# Shaping a minibinder against a Bifidobacterium WhiB family regulator

The starting design is a 64-residue minibinder that lays its third helix against a WhiB family transcriptional regulator from Bifidobacterium. All structures and binding effects described here are computed, not measured.

Target: MSGIGVCAQIAAKDPERADRMWGMVLGEDGEYSLDRPARAMGRQLCDQCPLRVDCLSRALVSPVRDNTIIGGLSYEERTILARRVAKAFDTASRRIHKLSQPAVRDWLAGHPEIIICAKDARHQMWRQKKQRREPVSAQGTLF

Starting design: QNEFKPLTKEEAIKFAKYLAKENGASEKVLEEVIKLIESFKDKKKILASTVTFYLNMALVEEDQ

The two are predicted to dock like this:
């Protein structure tokens, strides 16, 4: 896998580091968790990767659920992105895997702002979940 | 298959074959993913998410 982005080079040489940066970590207790600092670094590398749109387009047309960071986005963020891409192609979200990967890639390349919007939308959902624990004080916080 | 379950090398290869079929991956792409899985020590467990990540990278590389 040499000759593509930094993530492929790390995965080939140090797969445990790649798991920390883009995947899950198996702890000594046998439980899986996220390494949040390493994942933040993995996201930063993807955000600067010239193959980001290629990676996202491949992930979007894949019918398989995952728990990795691909193209700088989590599965949940990619689900939000998928809904917006499906709307642009006048199709249902569950049918996005039937779209042409090059067509999705080219569309994403022409609409780079949609990726940022998917991250922002997921972040808003996170804030709303936290605010439900303190509903009175939380409703005015974001504006 | 459970994306959190640790896999033996054999299980990871079976999962890679399943993923390759679901993504329409070429035999060359699948061979590259299997080669990477086989390069690591047998005693280490392999996450399903790692296999998914490897396949996506190999597909992107072939697209170039």
């Amino acid at each position: 896998m040499s000759g593509i982005g930094v993530c492929a080079q790390i995965a080939a040489k140090d797969p445990e580091r790649a798991d920390r940066m883009w995947g899950m970590v198996l702890g000594e207790d046998g439980e899986y968790s996220l390494d949040r600092p390493a994942r933040a670094m993995g996201r930063q590398l993807c955000d600067q990767c010239p193959l980001r749109v290629d990676c996202l387009s491949r992930a979007l047309v894949s019918p398989v659920r995952d728990n990795t960071i691909i193209g700088g986005l989590s599965y949940e963020e990619r689900t939000i992105l998928a809904r917006r891409v499906a709307k642009a192609f006048d199709t249902a979200s569950r049918r996005i895997h039937k779209l042409s990967q090059p067509a999705v890639r080219d569309w994403l390349a022409g609409h780079p702002e949609i990726i940022i919007c998917a991250k922002d939308a997921r972040h808003q959902m996170w804030r709303q979940k936290k605010q439900r624990r303190e509903p009175v004080s939380a409703q005015g916080t974001l504006f | 298959q459970n994306e959190f379950k640790p896999l033996t090398k054999e299980e990871a290869i079976k999962f890679a074959k399943y993923l390759a079929k679901e993504n329409g991956a070429s035999e060359k792409v699948l061979e590259e993913v299997i080669k990477l899985i086989e390069s690591f020590k047998d005693k280490k467990k392999i996450l399903a998410s790692t296999v998914t990540f490897y396949l996506n990278m190999a597909l992107v590389e072939e697209d170039q």

The binder's helix 3 rests Phe53, Met57 and Val60 on a largely nonpolar surface that includes the target's Cys7, Ala11, Trp22 and Leu51. Around it, binder Glu3, Lys44 and Asp63 form salt bridges with target Arg65, Glu16 and Arg58, respectively. Each step makes substitutions in the current lead, the best binder so far, and is judged against it.

## Step 1: Ser49, Phe53 and Glu61

This step puts alanine in place of Ser49, asparagine in place of Phe53 and aspartate in place of Glu61. Ser49 grazes the target near Asn67, Phe53 lies against target Cys7 and Trp22, and Glu61 meets target Ile4.

The predicted binding call is a large loss. No reliable pose emerges. Losing the aromatic ring is a plausible cause, but the substitutions cannot be separated.

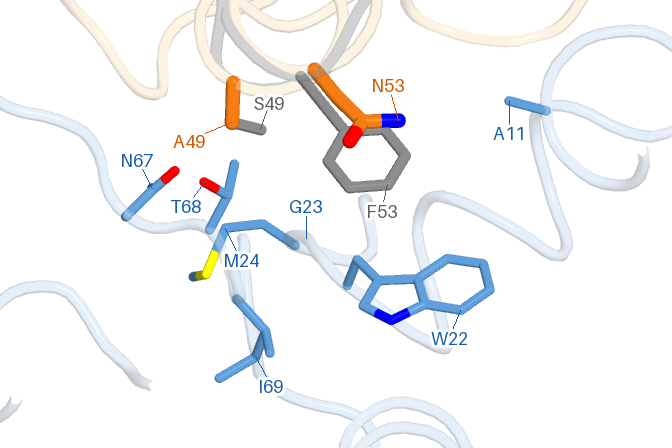
Asn53 and Ala49 near target Trp22 and Asn67, with the variant laid onto the earlier pose (old side chains gray, new ones orange, target residues blue). Throughout, dashed lines are the polar contacts of just the one model drawn; the text follows the consensus of the predictions, so the two can differ.

## Step 2: Lys5, Leu36 and Phe53

The binder takes arginine in place of Lys5, methionine in place of Leu36 and tyrosine in place of Phe53. Lys5 brushes target Tyr32, Leu36 contacts target Ala12, and Phe53 meets target Cys7 and Trp22.

The modelled grip is far looser than before, with no dependable placement. Position 53 may lack room for a hydroxyl, though the other substitutions could contribute.

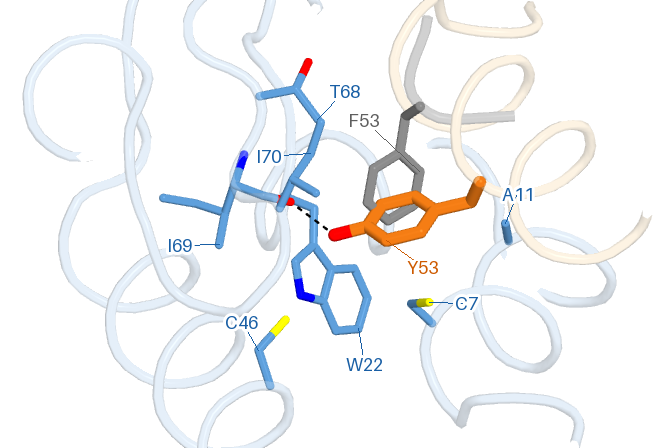
Tyrosine in place of Phe53, with target Cys7, Trp22 and Ile70.

## Step 3: Asn23, Lys44 and Phe53

Here aspartate stands in place of Asn23, glutamate in place of Lys44 and glycine in place of Phe53. The originals hydrogen-bond to target Ser62, pair with target Glu16 and cover target Trp22, respectively.

The model suggests much lower affinity and cannot place the binder with confidence. Charge reversal beside target Glu16 could hurt, as could glycine, which removes the ring and destabilizes helices.

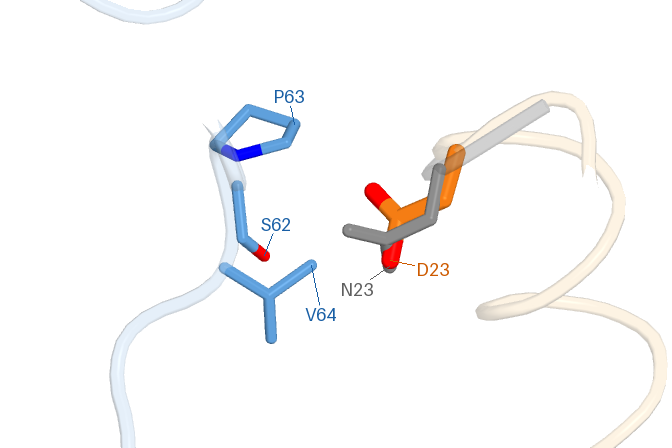
Aspartate in place of Asn23 near target Ser62, with the variant laid onto the earlier pose.

## Step 4: Leu59

The substitution is isoleucine in place of Leu59, which leans on target Arg58 from helix 3.

The computed effect on binding is unfavorable. Isoleucine still touches that arginine, so the contacts offer no explanation. Its branching near the backbone may suit the helix less well.

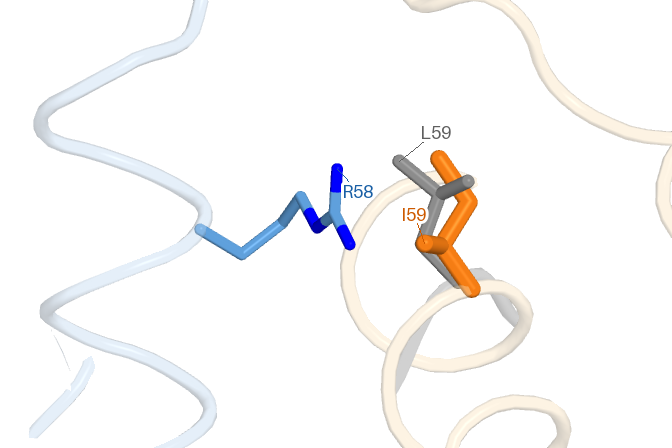
Isoleucine in place of Leu59, beside target Arg58.

## Step 5: Phe53, Met57 and Leu59

Helix 3 receives tyrosine in place of Phe53, valine in place of Met57 and glycine in place of Leu59. Phe53 contacts target Cys7 and Trp22, Met57 spans target Cys7, Ala8 and Ala11, and Leu59 meets target Arg58.

The predicted call is a heavy loss, and the pose is uncertain. Valine and glycine probably weaken both helix and packing, so tyrosine cannot be singled out.

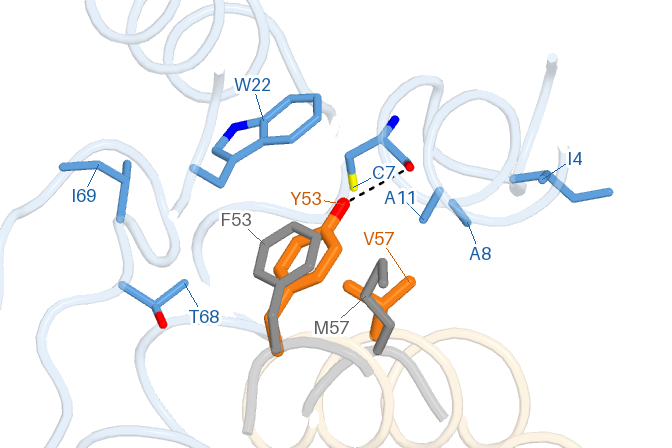
Tyr53 and Val57, with target Cys7, Ala8, Ala11 and Trp22.

## Step 6: Leu19

Helix 1 takes tryptophan in place of Leu19, which rests on target Val64.

The predicted grip is looser. The binder adopts a different pose, with tryptophan against target Ala8 and Ala12 and hydrogen-bonded to the Ala8 backbone. The bulky ring may not fit the original arrangement.

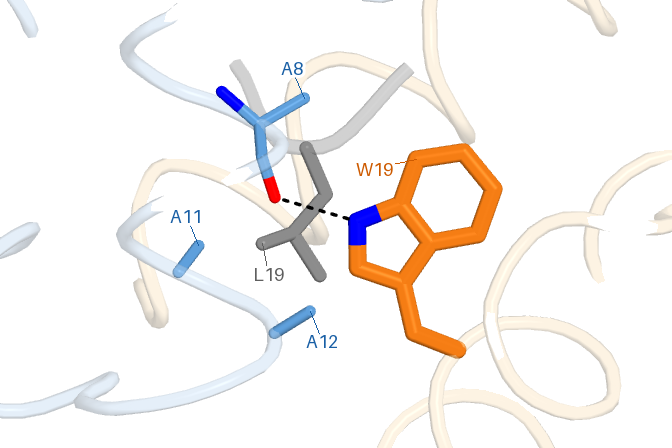
Tryptophan in place of Leu19 near target Ala8 and Ala12, with the old binder laid onto the new pose.

## Step 7: Asn23

This step tests phenylalanine in place of Asn23, the hydrogen-bond partner of target Ser62.

The model suggests lower affinity. The ring lies along target Ser62, Pro63 and Val64, while binder Asn56 leaves target Ile70. Nonpolar contact apparently does not replace what the amide provides.

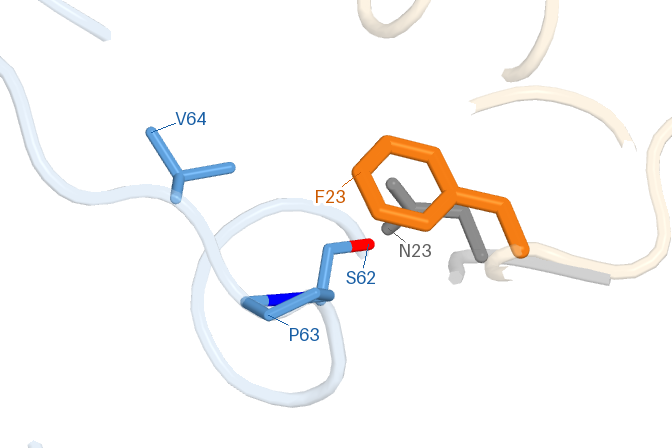
Phenylalanine in place of Asn23, with target Ser62, Pro63 and Val64.

## Step 8: Met57

The binder carries phenylalanine in place of Met57, which covers target Cys7, Ala8 and Ala11.

The computed verdict is strongly unfavorable. The ring keeps target Cys7 and Ala8 but trades Ala11 for Gly5. A long, flexible chain probably follows this surface better than a rigid ring.

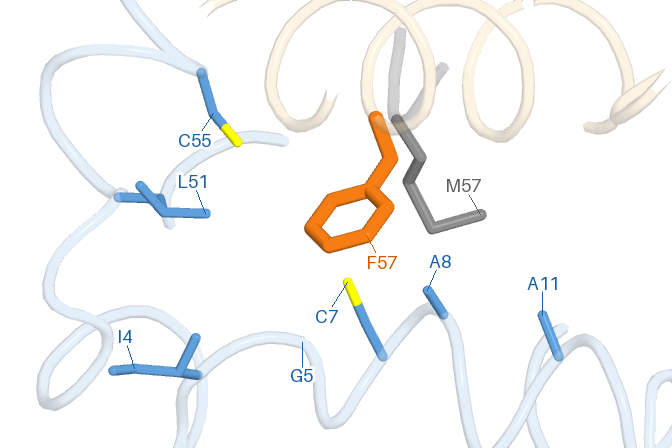
Phenylalanine in place of Met57, with target Gly5, Cys7, Ala8 and Ala11.

## Step 9: Glu3, Lys44 and Tyr54

The substitutions are leucine in place of Glu3, histidine in place of Lys44 and leucine in place of Tyr54. The first two originals form salt bridges with target Arg65 and Glu16, and Tyr54 touches target Ala11.

The predicted call is essentially no change, and the lead stays. Leu3 skims target Tyr32, His44 meets target Pro15, and Leu54 keeps target Ala11. Both salt bridges seem dispensable, although new hydrogen bonds from binder Glu61 to target Ser2 may compensate.

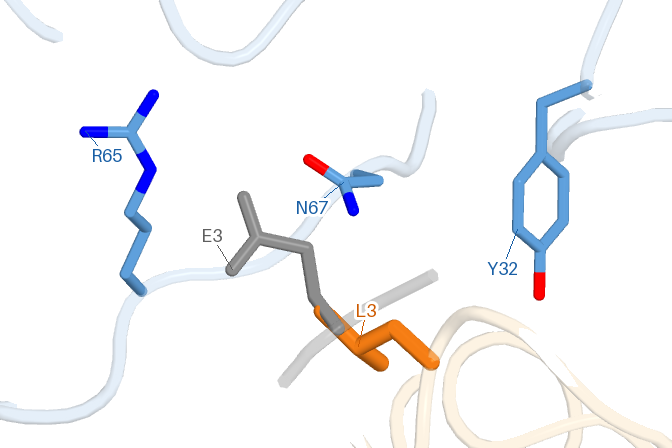
Leucine in place of Glu3, with target Tyr32, Arg65 and Asn67.

## Step 10: Gln64

The binder ends with leucine in place of Gln64, which lightly touches target Leu51 and Asp54.

The modelled grip is looser. Leucine settles against target Ile4 and Leu51, a reasonable nonpolar match, so its contacts do not explain the loss.

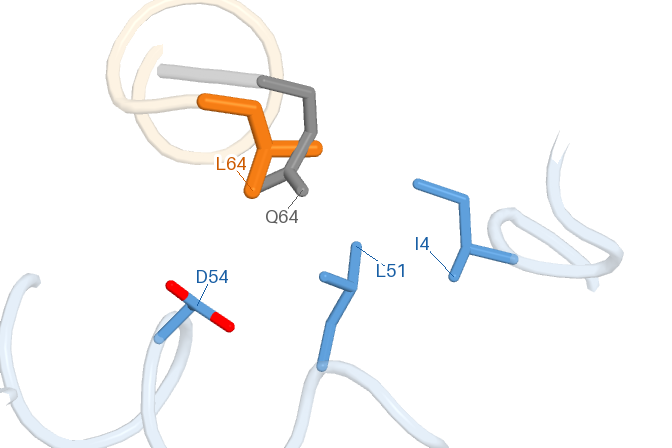
Leucine in place of Gln64, with target Ile4, Leu51 and Asp54.

## Step 11: Asn23

This step puts alanine in place of Asn23, whose amide bonds to target Ser62.

The model suggests lower affinity. Alanine makes no lasting target contact. Since a large and a small nonpolar residue both fall short, asparagine's polar group or its influence on the local backbone probably matters.

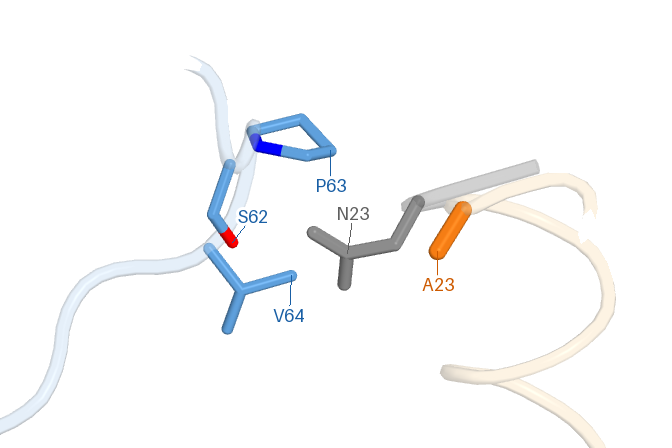
Alanine in place of Asn23, with target Ser62, Pro63 and Val64.

## Step 12: Tyr54

Helix 3 takes phenylalanine in place of Tyr54, which contacts target Ala11.

The computed effect is favorable, and this variant becomes the current lead. The ring now rests on target Pro15, while binder Leu36 reaches target Ala11 and binder Glu32 reaches target Met1. Removing the hydroxyl plausibly lets the ring settle on a nonpolar patch without burying a polar group.

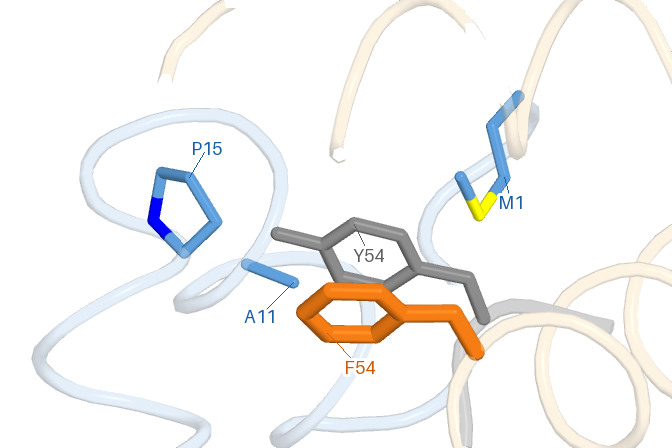
Phenylalanine in place of Tyr54, with target Met1, Ala11 and Pro15.

## Step 13: Leu47, Phe54 and Glu61

This variant has methionine in place of Leu47, tryptophan in place of Phe54 and aspartate in place of Glu61. Leu47 touches target Met24 and Tyr32, and Phe54 touches target Pro15. In the current lead, Glu61 hydrogen-bonds to the backbone of target Ile4 and Gly5.

The predicted call is a loss. The pose shifts, taking Met47 to target Asp19 and Trp54 to target Ala8, Ala11 and Ala12. Asp61 touches target Gly3 but seems too short for the backbone bonds. Any of these changes could be responsible.

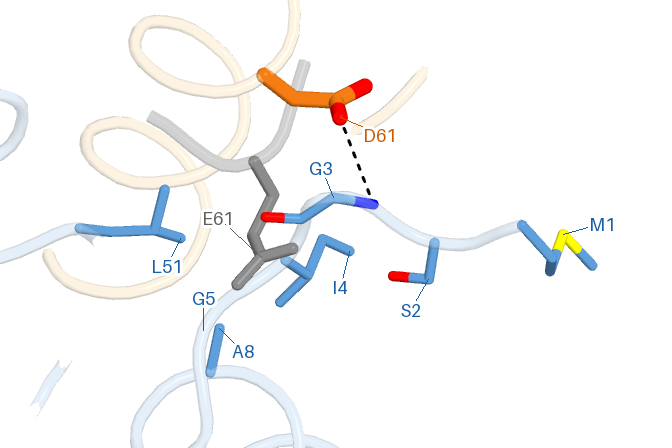
Aspartate in place of Glu61, with target Gly3, Ile4 and Gly5.

## Step 14: Ser49

The substitution is lysine in place of Ser49, which now sits against target Asp66 and hydrogen-bonds to target Asn67.

The predicted grip is far looser, and no trustworthy pose is found. Despite the nearby acid, lysine is probably too long for a site that suits a small hydroxyl.

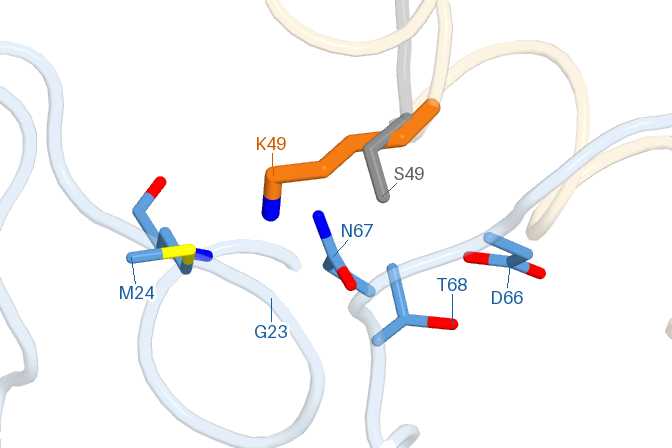
Lysine in place of Ser49, with target Asp66, Asn67 and Thr68.

## Step 15: Lys35

Helix 2 receives serine in place of Lys35, which has no persistent target contact.

The model leaves affinity about where it was, and the lead is unchanged. Serine also stays clear of the target, which likely explains the tolerance.

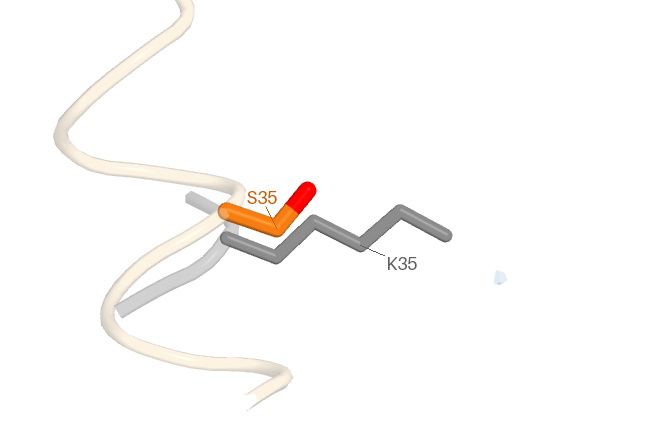
Serine in place of Lys35, with no target residue near enough to draw.

## Step 16: Asn23, Leu36 and Lys44

The binder takes serine in place of Asn23, isoleucine in place of Leu36 and asparagine in place of Lys44. Asn23 now only grazes target Ser62, Leu36 meets target Ala11, and Lys44 lies against target Glu16.

The computed verdict is strongly unfavorable. Ser23 loses touch with the target, Ile36 keeps target Ala11, and Asn44 scarcely reaches target Glu16. Shortening both polar side chains may contribute, but neither effect is isolated.

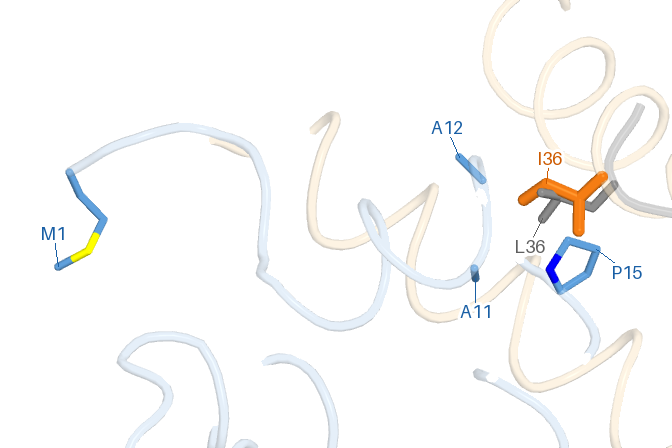
Isoleucine in place of Leu36, with target Ala11, Ala12 and Pro15.

## Step 17: Leu19, Phe54 and Glu61

This step combines phenylalanine in place of Leu19, tyrosine in place of Phe54 and arginine in place of Glu61. The originals contact target Val64, Pro15 and the backbone of Ile4 and Gly5, respectively.

The predicted call is a large loss. Phe19 keeps target Val64, Tyr54 returns to target Ala11, and Arg61 touches target Ile4 without the backbone bonds. Undoing step 12 probably explains part of the drop, and losing the carboxylate may add to it.

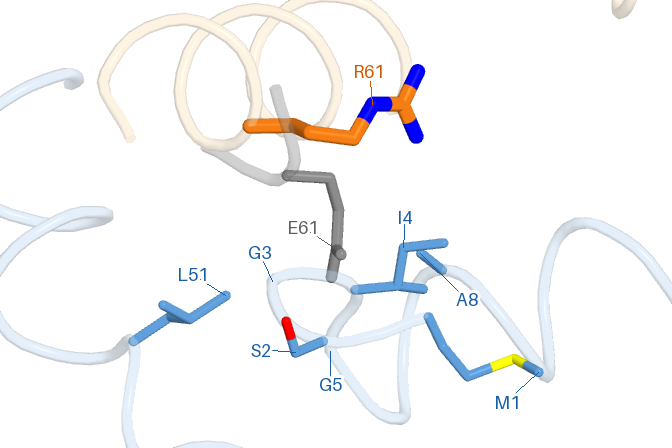
Arginine in place of Glu61, with target Gly3, Ile4 and Gly5.

## Step 18: Phe4, Ser39 and Asn56

The substitutions are asparagine in place of Phe4, lysine in place of Ser39 and histidine in place of Asn56. Phe4 touches target Met24, Tyr32 and Asn67, and Ser39 brushes target Pro15. Asn56 meets target Ile70 and bonds to the backbone of target Ala59.

The modelled grip is tighter, and all three substitutions enter the current lead. Asn4 retains a backbone hydrogen bond to target Tyr32. Lys39 lies on target Pro15 and bonds to the backbone of target Ala12, while His56 nestles among target Cys55, Arg58, Ala59, Val64 and Ile70. Fuller coverage may outweigh the lost phenylalanine contacts, but the credit belongs to the set.

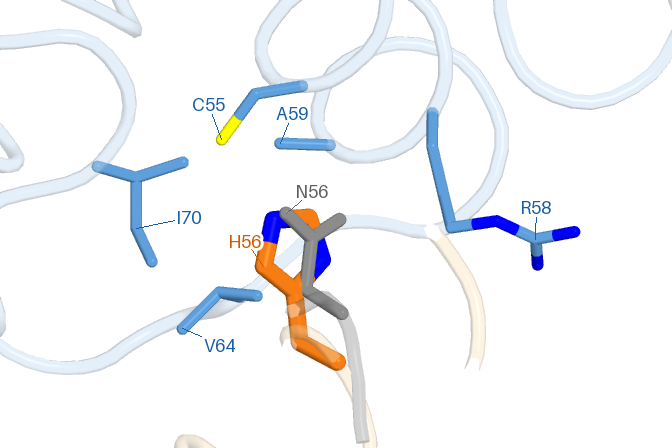
Histidine in place of Asn56, with target Cys55, Arg58, Ala59, Val64 and Ile70.

## Step 19: Leu47

A binder loop takes asparagine in place of Leu47, which lies against target Met24 and Tyr32.

The model suggests lower affinity. Asparagine keeps target Tyr32 but loses target Met24, probably because a polar amide is a poor partner for that nonpolar side chain.

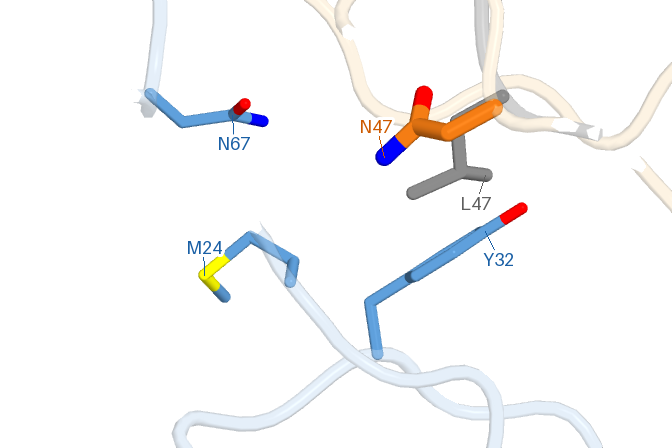
Asparagine in place of Leu47, with target Met24, Tyr32 and Asn67.

## The resulting design

The best design is the lead from step 18, carrying Asn4, Lys39, Phe54 and His56. It is predicted to bind far better than the start, and its interface is modelled with confidence.

Final design: QNENKPLTKEEAIKFAKYLAKENGASEKVLEEVIKLIEKFKDKKKILASTVTFFLHMALVEEDQ

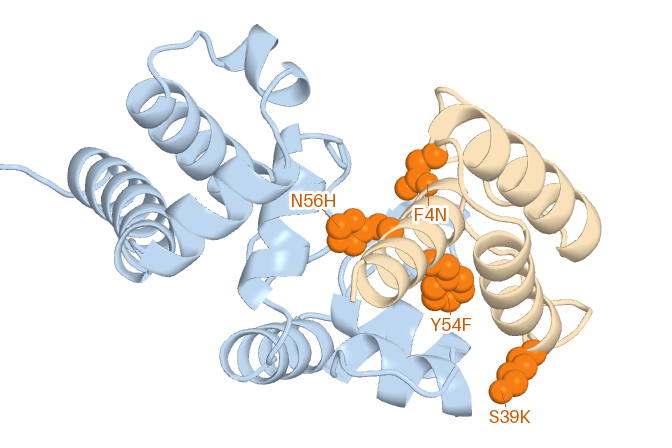
The final complex, with the target pale blue, the binder pale orange and side chains that differ from the start as orange spheres.

## What the target wants

The predictions favor a well-fitted helix 3, with phenylalanine at 54 against target Pro15, flexible methionine at 57 over target Cys7, Ala8 and Ala11, and leucine at 59 beside target Arg58. They also support keeping Phe53 against target Trp22, although it is only ever replaced alongside other residues. Val60 lies in the same contact face but is untested.

Around this core, the predictions favor small, polar Ser49, nonpolar Leu47 facing target Met24, and the original Leu19, Asn23 and Gln64. Glu61, which reaches the target's N-terminal backbone, appears worth keeping, on evidence from combined substitutions. His56, Lys39 and Asn4 are favored as a group.

The predictions argue against a long side chain at 49, bulky rings at 19 and 57, branching near the backbone at 59, and nonpolar replacements at 23. Extra nonpolar contact alone does not ensure a predicted gain: this target appears to reward side chains whose size and shape match each site.